Engineer: The target is the CTCK domain of human CCN family member 1: CSKTKKSPEPVRFTYAGCLSVKKYRPKYCGSCVDGRCCTPQLTRTVKMRFRCEDGETFSKNVMMIQSCKCNYNCP

The starting antibody Fv, with heavy (HC) and light (LC) chains each numbered sequentially, is: VH: QVQLVQSGAEVKKPGASVKVSCKAFGYTFTNYLIHWVRQAPGQGLEWVGWIDPQDGDTNYAQKFQGRVTMTRDTSISTAYMELSRLRSDDTAVYYCARQMIGQDYPDIWGQGTMVTVSS VL: DIQMTQSPSSVSASVGDRVTIACRASESVDITLNWYQQRPGKAPQLLIYAASNLYSGVPSRFSGSGSGTDFTLTINSLQPEDFATYYCQQDYGRRTTFGGGTKLEIK

Folding the sequences together gives this model.
């Protein structure tokens, strides 16, 4: 689990059909070999700017996964 | 630990309104969208919309525009869905589900709230 | 809105079988396609996100593949607890949509 997956290429985030201005390499939590749940351990908040097709822009606080941990308490 | 707990079952008459609550536990409420998804008896899942608790922004399925209102109270980590002018075909289990803002998937679901609309 | 079509609508299979379920989008959703399992009387549970990534705690007999418009969910060595309905869901467009579901029945 301590391993997070990255996209092979930087991607834009989406929000309500709008795209982030910058591209990012988001991380996801993988799997634990022993059947425990792999969940976020450390995160950081990024104020991410989005642009819509009509030119409107806005910002949202987006939680970015920094590391993952195996836990017994699965959702 | 991490969970969404919904309000109890409701029985309503046609023309009335219903307001279902979804209380979040064990995580930072404002970091996640709250989706509402319903399922009529014996049928598939139907997306109703979502609310962004950060600022109250909403996004509704076109079918529900004008009949649904989603709100939240960040002080008690609770989201609400109100559906007005109820009809018998609104009878369904209504689920809330969270999705981390910036991620592509709802991951944790509430237990569901049965809303029955009958004359 | 992007329409999601699942096939088959139902399937009967035996324990140990390999089962494949298809999901087709009316337009490209890139890899933003999720799979859910719903057991009778329970809320849906996430199995696969971003087309092919196993969600935490999901057994390795489940796998997903595809991109663009055509996606598959595969269950290797079907177990009795896999009796459920399976839904695909896209979150690429402005509004989220679900497939119609595939009911998996154990013979």
């Amino acid at each position: 689990c301590s391993k997070t997956k990255k996209s092979p290429e930087p991607v834009r985030f989406t929000y309500a059909g709008c795209l982030s201005v910058k591209k990012y390499r988001p991380k996801y939590c993988g799997s634990c070999v022993d059947g425990r749940c792999c969940t976020p351990q450390l995160t950081r908040t990024v104020k991410m700017r989005f642009r819509c097709e009509d030119g409107e822009t806005f910002s949202k606080n987006v939680m970015m996964i920094q590391s993952c941990k195996c836990n017994y308490n699965c959702p | 630990q991490v969970q969404l707990v919904q309000s109890g079952a409701e029985v309503k008459k046609p023309g009335a309104s219903v307001k279902v609550s979804c209380k979040a536990f064990g995580y930072t409420f404002t970091n996640y969208l709250i989706h509402w998804v319903r399922q009529a008896p014996g049928q598939g899942l139907e997306w109703v919309g979502w609310i962004d608790p950060q600022d109250g922004d909403t996004n509704y399925a076109q079918k529900f525009q004008g009949r649904v209102t989603m709100t939240r109270d960040t002080s008690i980590s609770t989201a609400y869905m109100e559906l007005s002018r109820l009809r018998s075909d609104d009878t369904a289990v209504y689920y809330c589900a969270r999705q981390m803002i910036g991620q592509d998937y709802p991951d944790i679901w509430g237990q569901g709230t049965m809303v029955t609309v009958s004359s | 809105d992007i329409q999601m079509t699942q096939s088959p609508s139902s399937v009967s299979a035996s324990v140990g079988d390999r089962v494949t379920i298809a999901c087709r989008a009316s337009e490209s959703v890139d890899i933003t396609l999720n799979w859910y399992q719903q057991r009778p009387g329970k809320a849906p549970q996430l199995l696969i996100y971003a087309a092919s990534n196993l969600y935490s705690g999901v057994p390795s007999r489940f796998s997903g593949s595809g991109s663009g418009t055509d996606f598959t969910l595969t269950i290797n060595s079907l177990q009795p607890e896999d009796f459920a309905t399976y839904y695909c869901q896209q979150d690429y467009g402005r509004r989220t949509t679900f497939g119609g579901g595939t009911k998996l029945e154990i013979k």

Analyst: Every verdict on binding comes from a predicted interface, so structures and outcomes alike are computed, not measured.

Engineer: Is HC Met100 to Val likely to strengthen binding?

Analyst: No, it is probably neutral. The pose shifts, but either hydrophobic side chain at this CDR-H3 position rests against target Met63. The starting design remains the baseline.

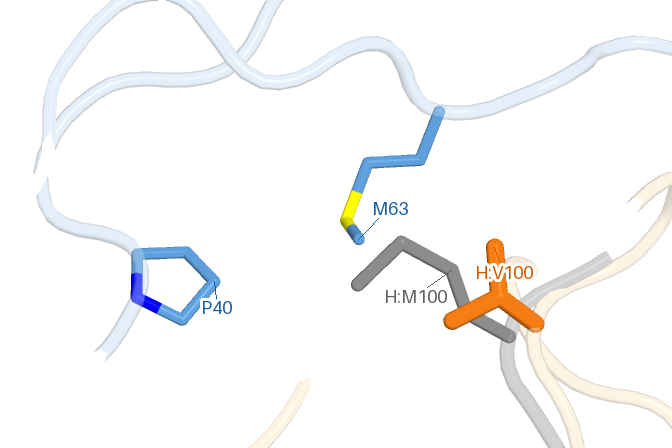
HC Met100 to Val, with the old side chain gray, the new one orange, and target Pro40 and Met63 blue. Each close-up shows one of several predicted models, with close polar atoms joined by dashes; only those that persist from model to model count as bonds in the text.

Engineer: How do HC Asp55 to Trp, HC Ile108 to Met, LC Tyr49 to Met and LC Gly93 to Asn together alter recognition?

Analyst: Predicted recognition worsens sharply, and the variant has no reliable pose. In the baseline, HC Asp55 forms a salt bridge with target Lys60, and LC Tyr49 engages target Tyr28 and Cys29. Removing that charge and aromatic ring may hurt, but neither is tested alone.

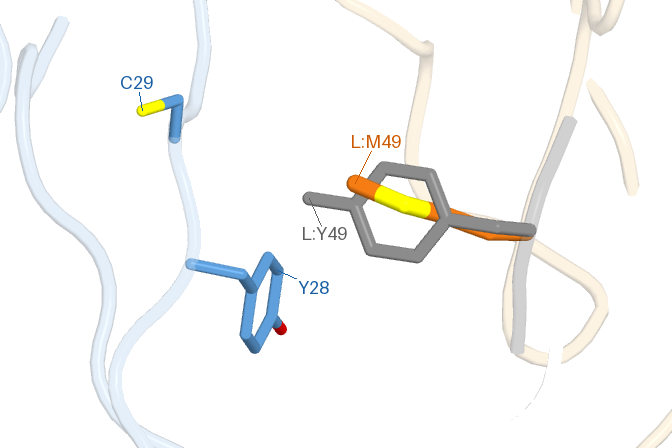
LC Tyr49 to Met, with target Tyr28 and Cys29.

Engineer: Does HC Gln103 to Leu loosen the hold on the target?

Analyst: No, the predicted hold becomes slightly firmer. This CDR-H3 residue goes from grazing target Tyr28 and Met63 to grazing Phe13 and Thr14. Leucine plausibly suits the nonpolar phenylalanine ring. This variant becomes the baseline.

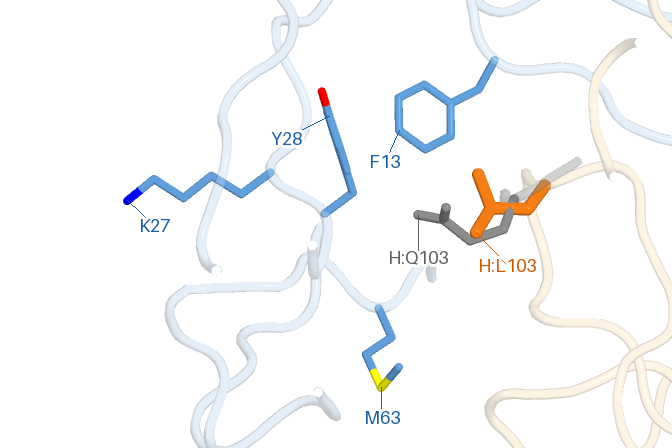
HC Gln103 to Leu, with target Phe13, Tyr28 and Met63.

Engineer: Is HC Asn31 to Leu likely to improve binding?

Analyst: No, probably neutral. In CDR-H1, leucine keeps the contact with target Met63 and adds Asn61. HC Asp104 gains a hydrogen bond to target Thr14, while HC Asp57 loses its salt bridge to target Lys60. These may cancel out, and the baseline stays.

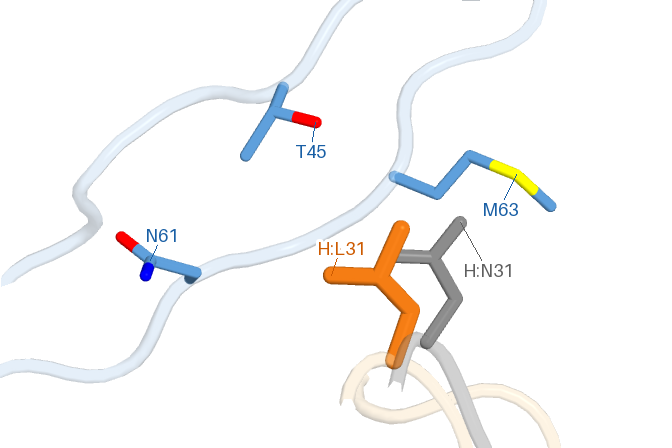
HC Asn31 to Leu, with target Asn61 and Met63.

Engineer: What does LC Asp91 to Asn do to recognition?

Analyst: Recognition is predicted to improve, and the substitution joins the baseline. It removes a negative charge from CDR-L3, but neither residue touches the target consistently, and LC Ser56 loses its hydrogen bond to the target Cys38 backbone. The contacts don't explain the gain.

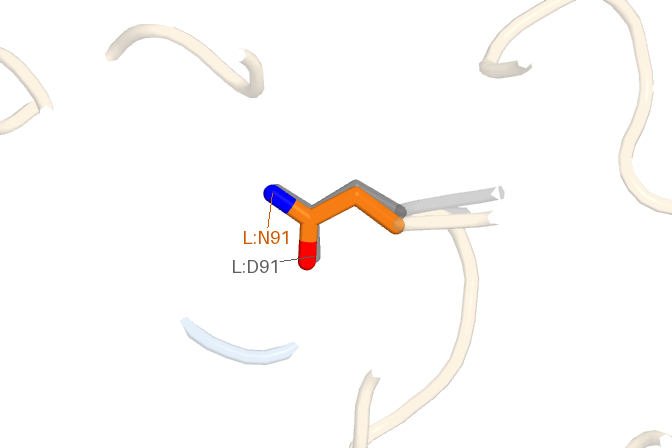
LC Asp91 to Asn, with no target residue near enough to draw.

Engineer: Does HC Gly102 to Gln reduce the hold?

Analyst: No, the modelled hold is unaffected, so glycine stays. Its backbone hydrogen bond to target Thr14 disappears, but glutamine lies against target Phe13, Pro26 and Ile65 and bonds to the backbones of Lys27 and Ile65. Together with extra packing by its CDR-H3 neighbours, that seems to compensate.

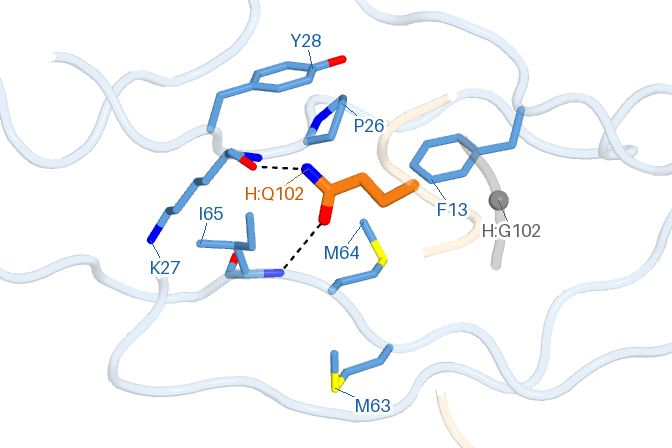
HC Gly102 to Gln, with target Phe13, Pro26, Lys27 and Ile65.

Engineer: Are HC Met100 to Arg, Gly102 to Asn and Asp104 to Glu, with LC Thr96 to Val, likely to strengthen binding?

Analyst: No, they probably weaken it greatly. HC Arg100 adds contact with target Ile65, but HC Asn102 leaves target Thr14 for Phe13, Val62 and Met63. HC Asn31, Asp52 and Asp57 also lose interactions with target Met63, Tyr15 and Lys60, respectively. The altered CDR-H3 may unsettle the neighbouring loops.

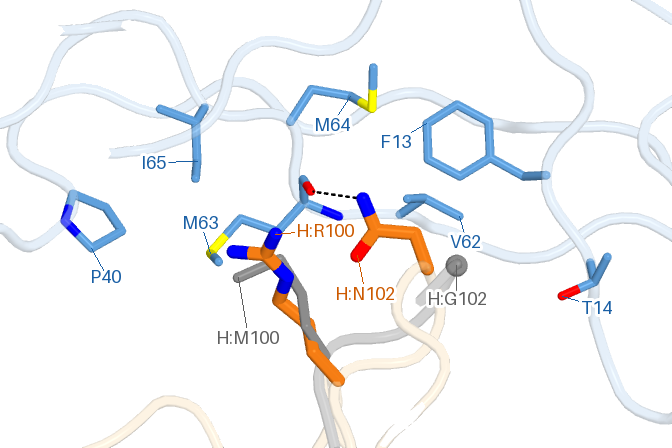
HC Gly102 to Asn and Met100 to Arg, with target Phe13, Thr14, Val62, Met63 and Ile65.

Engineer: How does LC Tyr92 to Arg alter recognition?

Analyst: Predicted recognition is unchanged, and so is the baseline. Tyrosine in this CDR-L3 position only brushes target Gly17, and arginine only brushes Gly17 and Thr14. Contacts elsewhere are traded: HC Ile101 gains target Val62, for example, while HC Gly102 loses its bond to target Thr14.

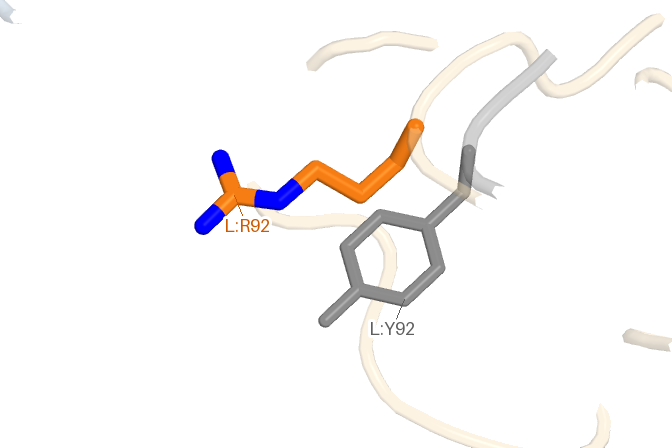
LC Tyr92 to Arg, with no target residue near enough to draw.

Engineer: Do HC Ile101 to Tyr and Gly102 to Ile, with LC Ala51 to Val and Thr96 to Val, reduce the hold?

Analyst: Yes, the predicted hold is reduced. HC Tyr101 meets target Val62 instead of Tyr15, and HC Ile102 exchanges the bond to target Thr14 for contact with Phe13 and Ile65. HC Leu33 and Asp52 also stop packing against target Tyr15, so disturbing that ring's surroundings is a plausible cause. Neither LC position makes lasting contact.

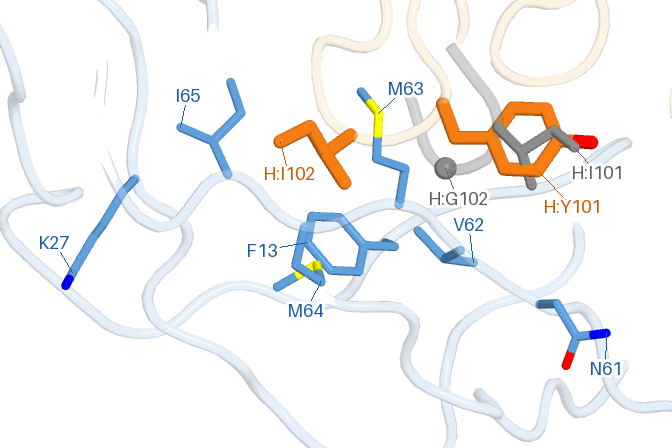
HC Gly102 to Ile and Ile101 to Tyr, with target Phe13, Val62 and Ile65.

Engineer: Are HC Met100 to Arg and Asp104 to Pro, with LC Thr32 to Phe and Tyr92 to Arg, likely to strengthen binding?

Analyst: Yes, likely, and all four enter the baseline. HC Arg100 still lies against target Met63, now bonding to its backbone and reaching Ile65. LC Phe32 brings CDR-L1 onto target Thr14, while LC Arg92 bonds to the target Gly17 backbone and forms a salt bridge with Glu53. HC Pro104 hardly makes contact but may stiffen CDR-H3. These changes apparently outweigh HC Asp57 losing its bridge to target Lys60 and HC Ile108 leaving target Pro75, though no single substitution can take the credit.

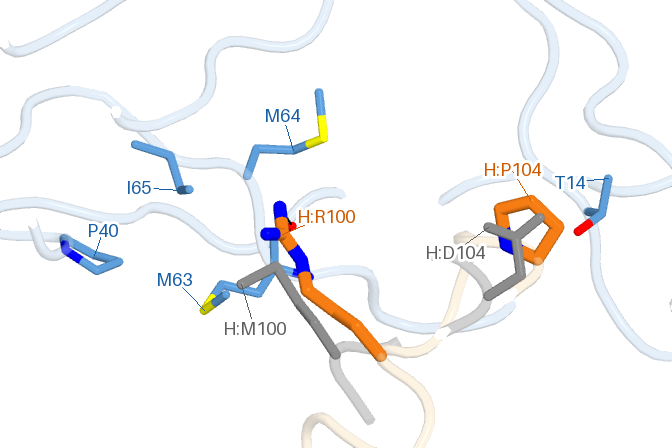
HC Met100 to Arg and Asp104 to Pro, with target Thr14, Met63 and Ile65.

Engineer: How does recognition respond to HC Asn31 to Val, Gln54 to His, Asp55 to Arg and Leu103 to Arg?

Analyst: It is predicted to worsen greatly, with no dependable pose. The original residues contact target Met63, Asn61, Lys60 and Phe13, respectively. Putting a positive charge in CDR-H2 opposite that lysine could cause repulsion, although the other substitutions may contribute.

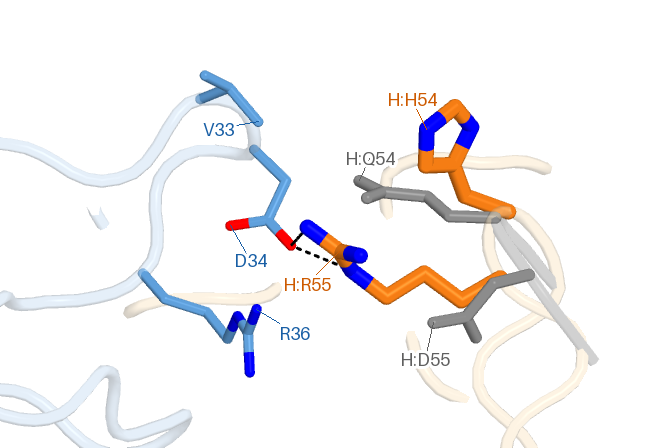
HC Asp55 to Arg and Gln54 to His, with the old binder overlaid on the new pose beside target Val33, Asp34 and Arg36.

Engineer: Does HC Gly102 to Asn alone loosen the hold?

Analyst: Yes, the predicted hold drops steeply, and no trustworthy pose remains. Glycine may permit a backbone shape that favors its bond to target Thr14. Glutamine is tolerated in an earlier baseline, so size alone isn't the explanation; perhaps asparagine, or the loop as it now stands, cannot find compensating contacts.

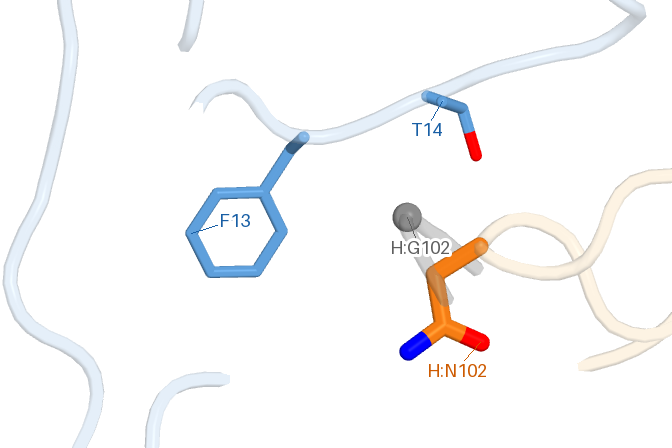
HC Gly102 to Asn, with target Phe13 and Thr14.

Engineer: Is HC Ile101 to Trp likely to tighten binding?

Analyst: No, it probably weakens it severely, and the binder can't be placed with confidence. Isoleucine sits against target Tyr15, as do HC Leu33 and Trp50. A bulky indole may not fit those close quarters, consistent with tyrosine at this position leaving that ring in the earlier combination.

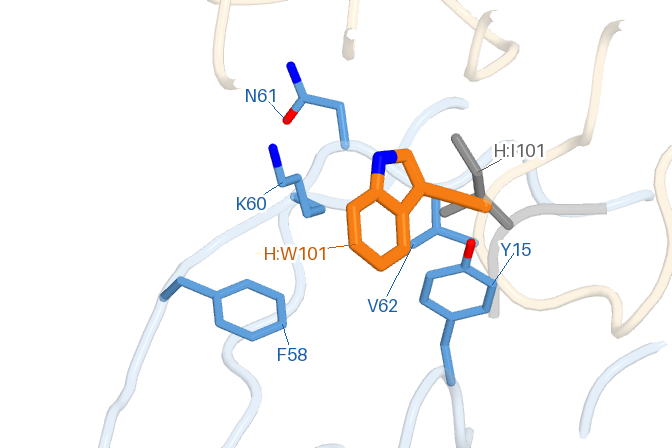
HC Ile101 to Trp, with target Tyr15, Phe58, Lys60 and Val62.

Engineer: How does HC Arg100 to Pro change recognition?

Analyst: Predicted recognition is about the same, so arginine stays. Proline gives up target Met63 and Ile65, and LC Arg92 loses its salt bridge. However, HC Tyr32, HC Ile108 and LC Tyr49 settle against target Met63, Pro75 and Tyr28, respectively, which may make up the difference.

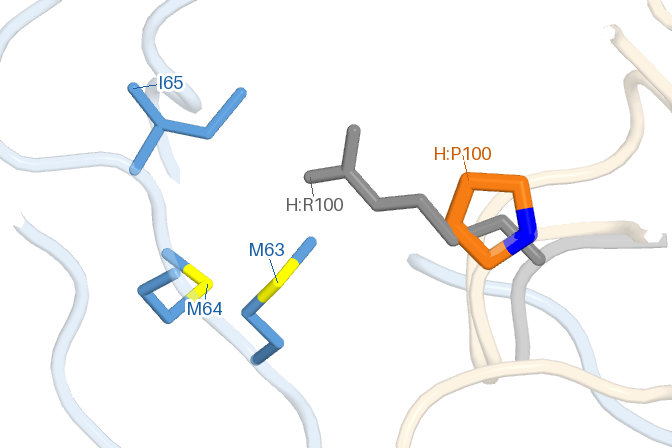
HC Arg100 to Pro, with target Met63, Met64 and Ile65.

Engineer: Do HC Arg100 to Pro and Pro104 to Glu, with LC Phe32 to Ile and Gly93 to Ser, reduce the hold?

Analyst: Yes, the computed hold is reduced. HC Glu104 gains a hydrogen bond to target Thr14, but LC Ile32 loses touch with that residue. LC Arg92 loses its bonds to target Gly17 and Glu53, and HC Trp50 leaves target Ala16. Since HC Pro100 alone is neutral, the other substitutions or their combination probably carry the cost.

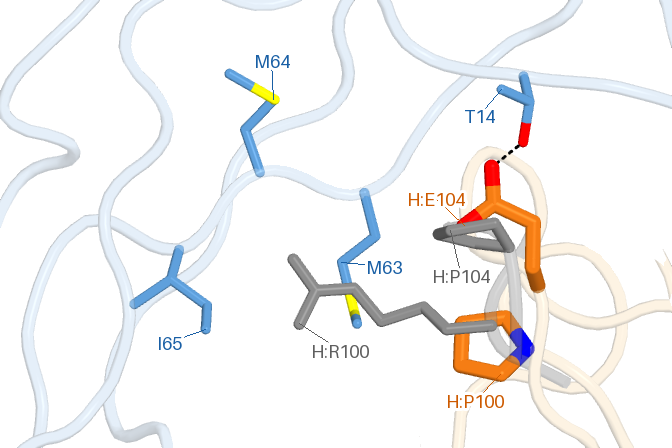
HC Arg100 to Pro and Pro104 to Glu, with target Thr14, Met63 and Ile65.

Engineer: Is HC Arg100 to Lys likely to strengthen binding?

Analyst: No, probably neutral. Lysine preserves the positive charge, the packing against target Met63 and the bond to its backbone. Contact with target Ile65 goes, while HC Gln1 and Val2 pick up target Pro75. The baseline stands.

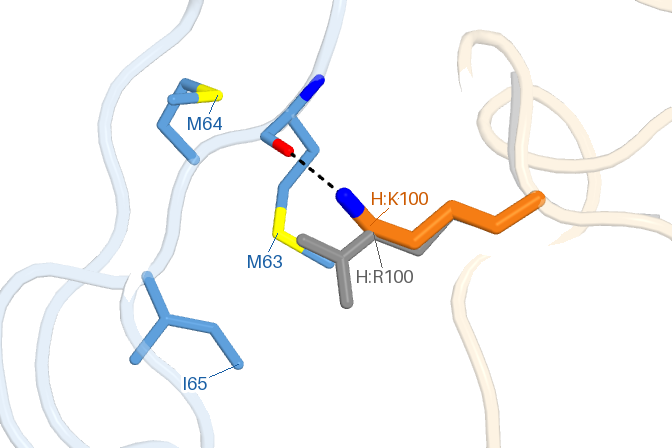
HC Arg100 to Lys, with target Met63, Met64 and Ile65.

Engineer: What happens to recognition with HC Tyr32 to Val, Arg100 to Glu, Gly102 to Phe and Leu103 to Met?

Analyst: Predicted recognition becomes far worse, with no credible pose. The variant reverses a charge beside target Met63 and puts a large ring where glycine bonds to target Thr14. The glycine's sensitivity to asparagine makes that ring a suspect, but the effects can't be separated.

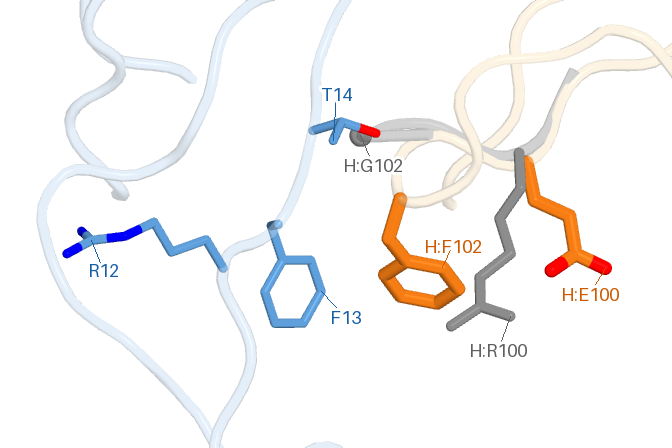
HC Gly102 to Phe and Arg100 to Glu, with the old binder overlaid on the new pose beside target Arg12, Phe13 and Thr14.

Engineer: Does HC Tyr32 to Met weaken the hold?

Analyst: Yes, the predicted hold is weaker. Either CDR-H1 residue only skims target Met63, yet HC Arg100 loses its bond to that residue's backbone and its contact with target Ile65, and LC Arg92 loses its salt bridge. The tyrosine may help position the loops around it.

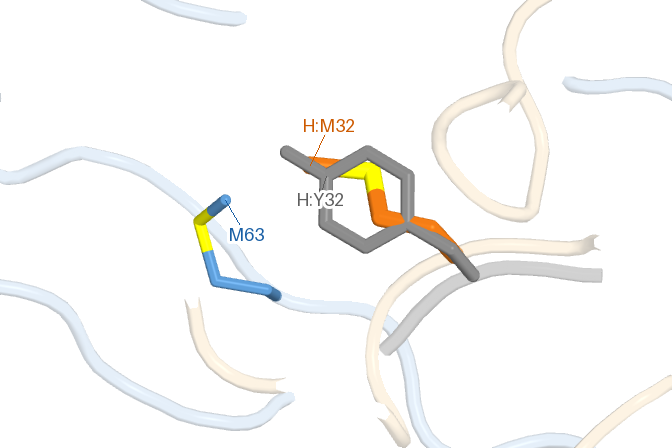
HC Tyr32 to Met, with target Met63.

Engineer: Are HC Gln54 to Glu, Asp57 to Glu, Arg100 to Ser and Leu103 to Glu likely to improve binding?

Analyst: No, they probably weaken it greatly, and the pose is too uncertain to read. Charged glutamate is an unlikely substitute for leucine against target Phe13, and serine lacks arginine's reach toward target Met63 and Ile65. Either could contribute.

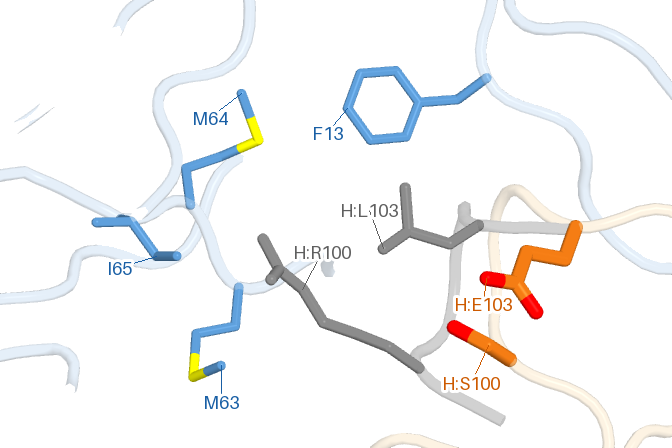
HC Arg100 to Ser and Leu103 to Glu, with target Phe13, Met63 and Ile65.

Engineer: Which design is best overall?

Analyst: The one carrying HC Met100 to Arg, Gln103 to Leu and Asp104 to Pro, with LC Thr32 to Phe, Asp91 to Asn and Tyr92 to Arg. It is predicted to bind far better than the start, with moderate confidence in its interface.

Its sequence is: VH: QVQLVQSGAEVKKPGASVKVSCKAFGYTFTNYLIHWVRQAPGQGLEWVGWIDPQDGDTNYAQKFQGRVTMTRDTSISTAYMELSRLRSDDTAVYYCARQRIGLPYPDIWGQGTMVTVSS VL: DIQMTQSPSSVSASVGDRVTIACRASESVDIFLNWYQQRPGKAPQLLIYAASNLYSGVPSRFSGSGSGTDFTLTINSLQPEDFATYYCQQNRGRRTTFGGGTKLEIK

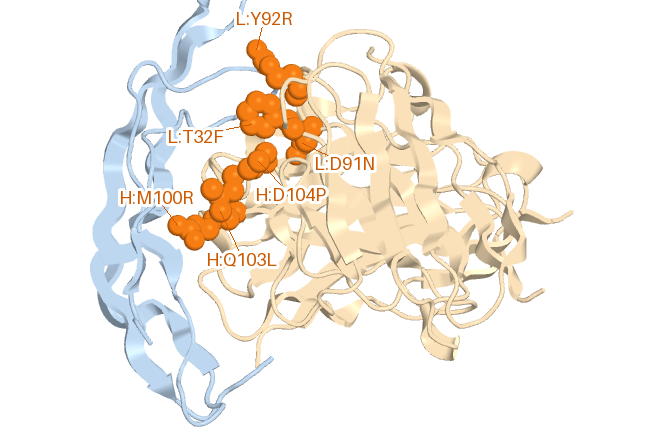
The final complex, with the target pale blue, the binder pale orange and the substituted side chains as orange spheres.

Engineer: What does this target want from a binder?

Analyst: The predictions favor nonpolar packing along the target loop from Phe13 to Gly17. HC Leu33, Trp50 and the aliphatic Ile101 surround target Tyr15, HC Leu103 covers target Phe13, and HC Gly102 bonds to the target Thr14 backbone. On the target strand, they favor the acidic HC Asp52 and Asp55 facing Lys60, with HC Gln54 bonding to the Asn61 backbone and HC Asn31 against Met63.

They also favor an uncharged LC Asn91 and, as a group, aromatic LC Phe32 on target Thr14, basic LC Arg92 near target Glu53, and HC Arg100 and Pro104. HC position 100 itself is forgiving, accepting lysine or proline.

They argue against tryptophan at HC 101, asparagine at HC 102 and methionine in place of HC Tyr32, slight as its direct contact is. Replacing HC Asp55 or putting a charge at HC 103 also looks risky, though that evidence comes only from combined substitutions.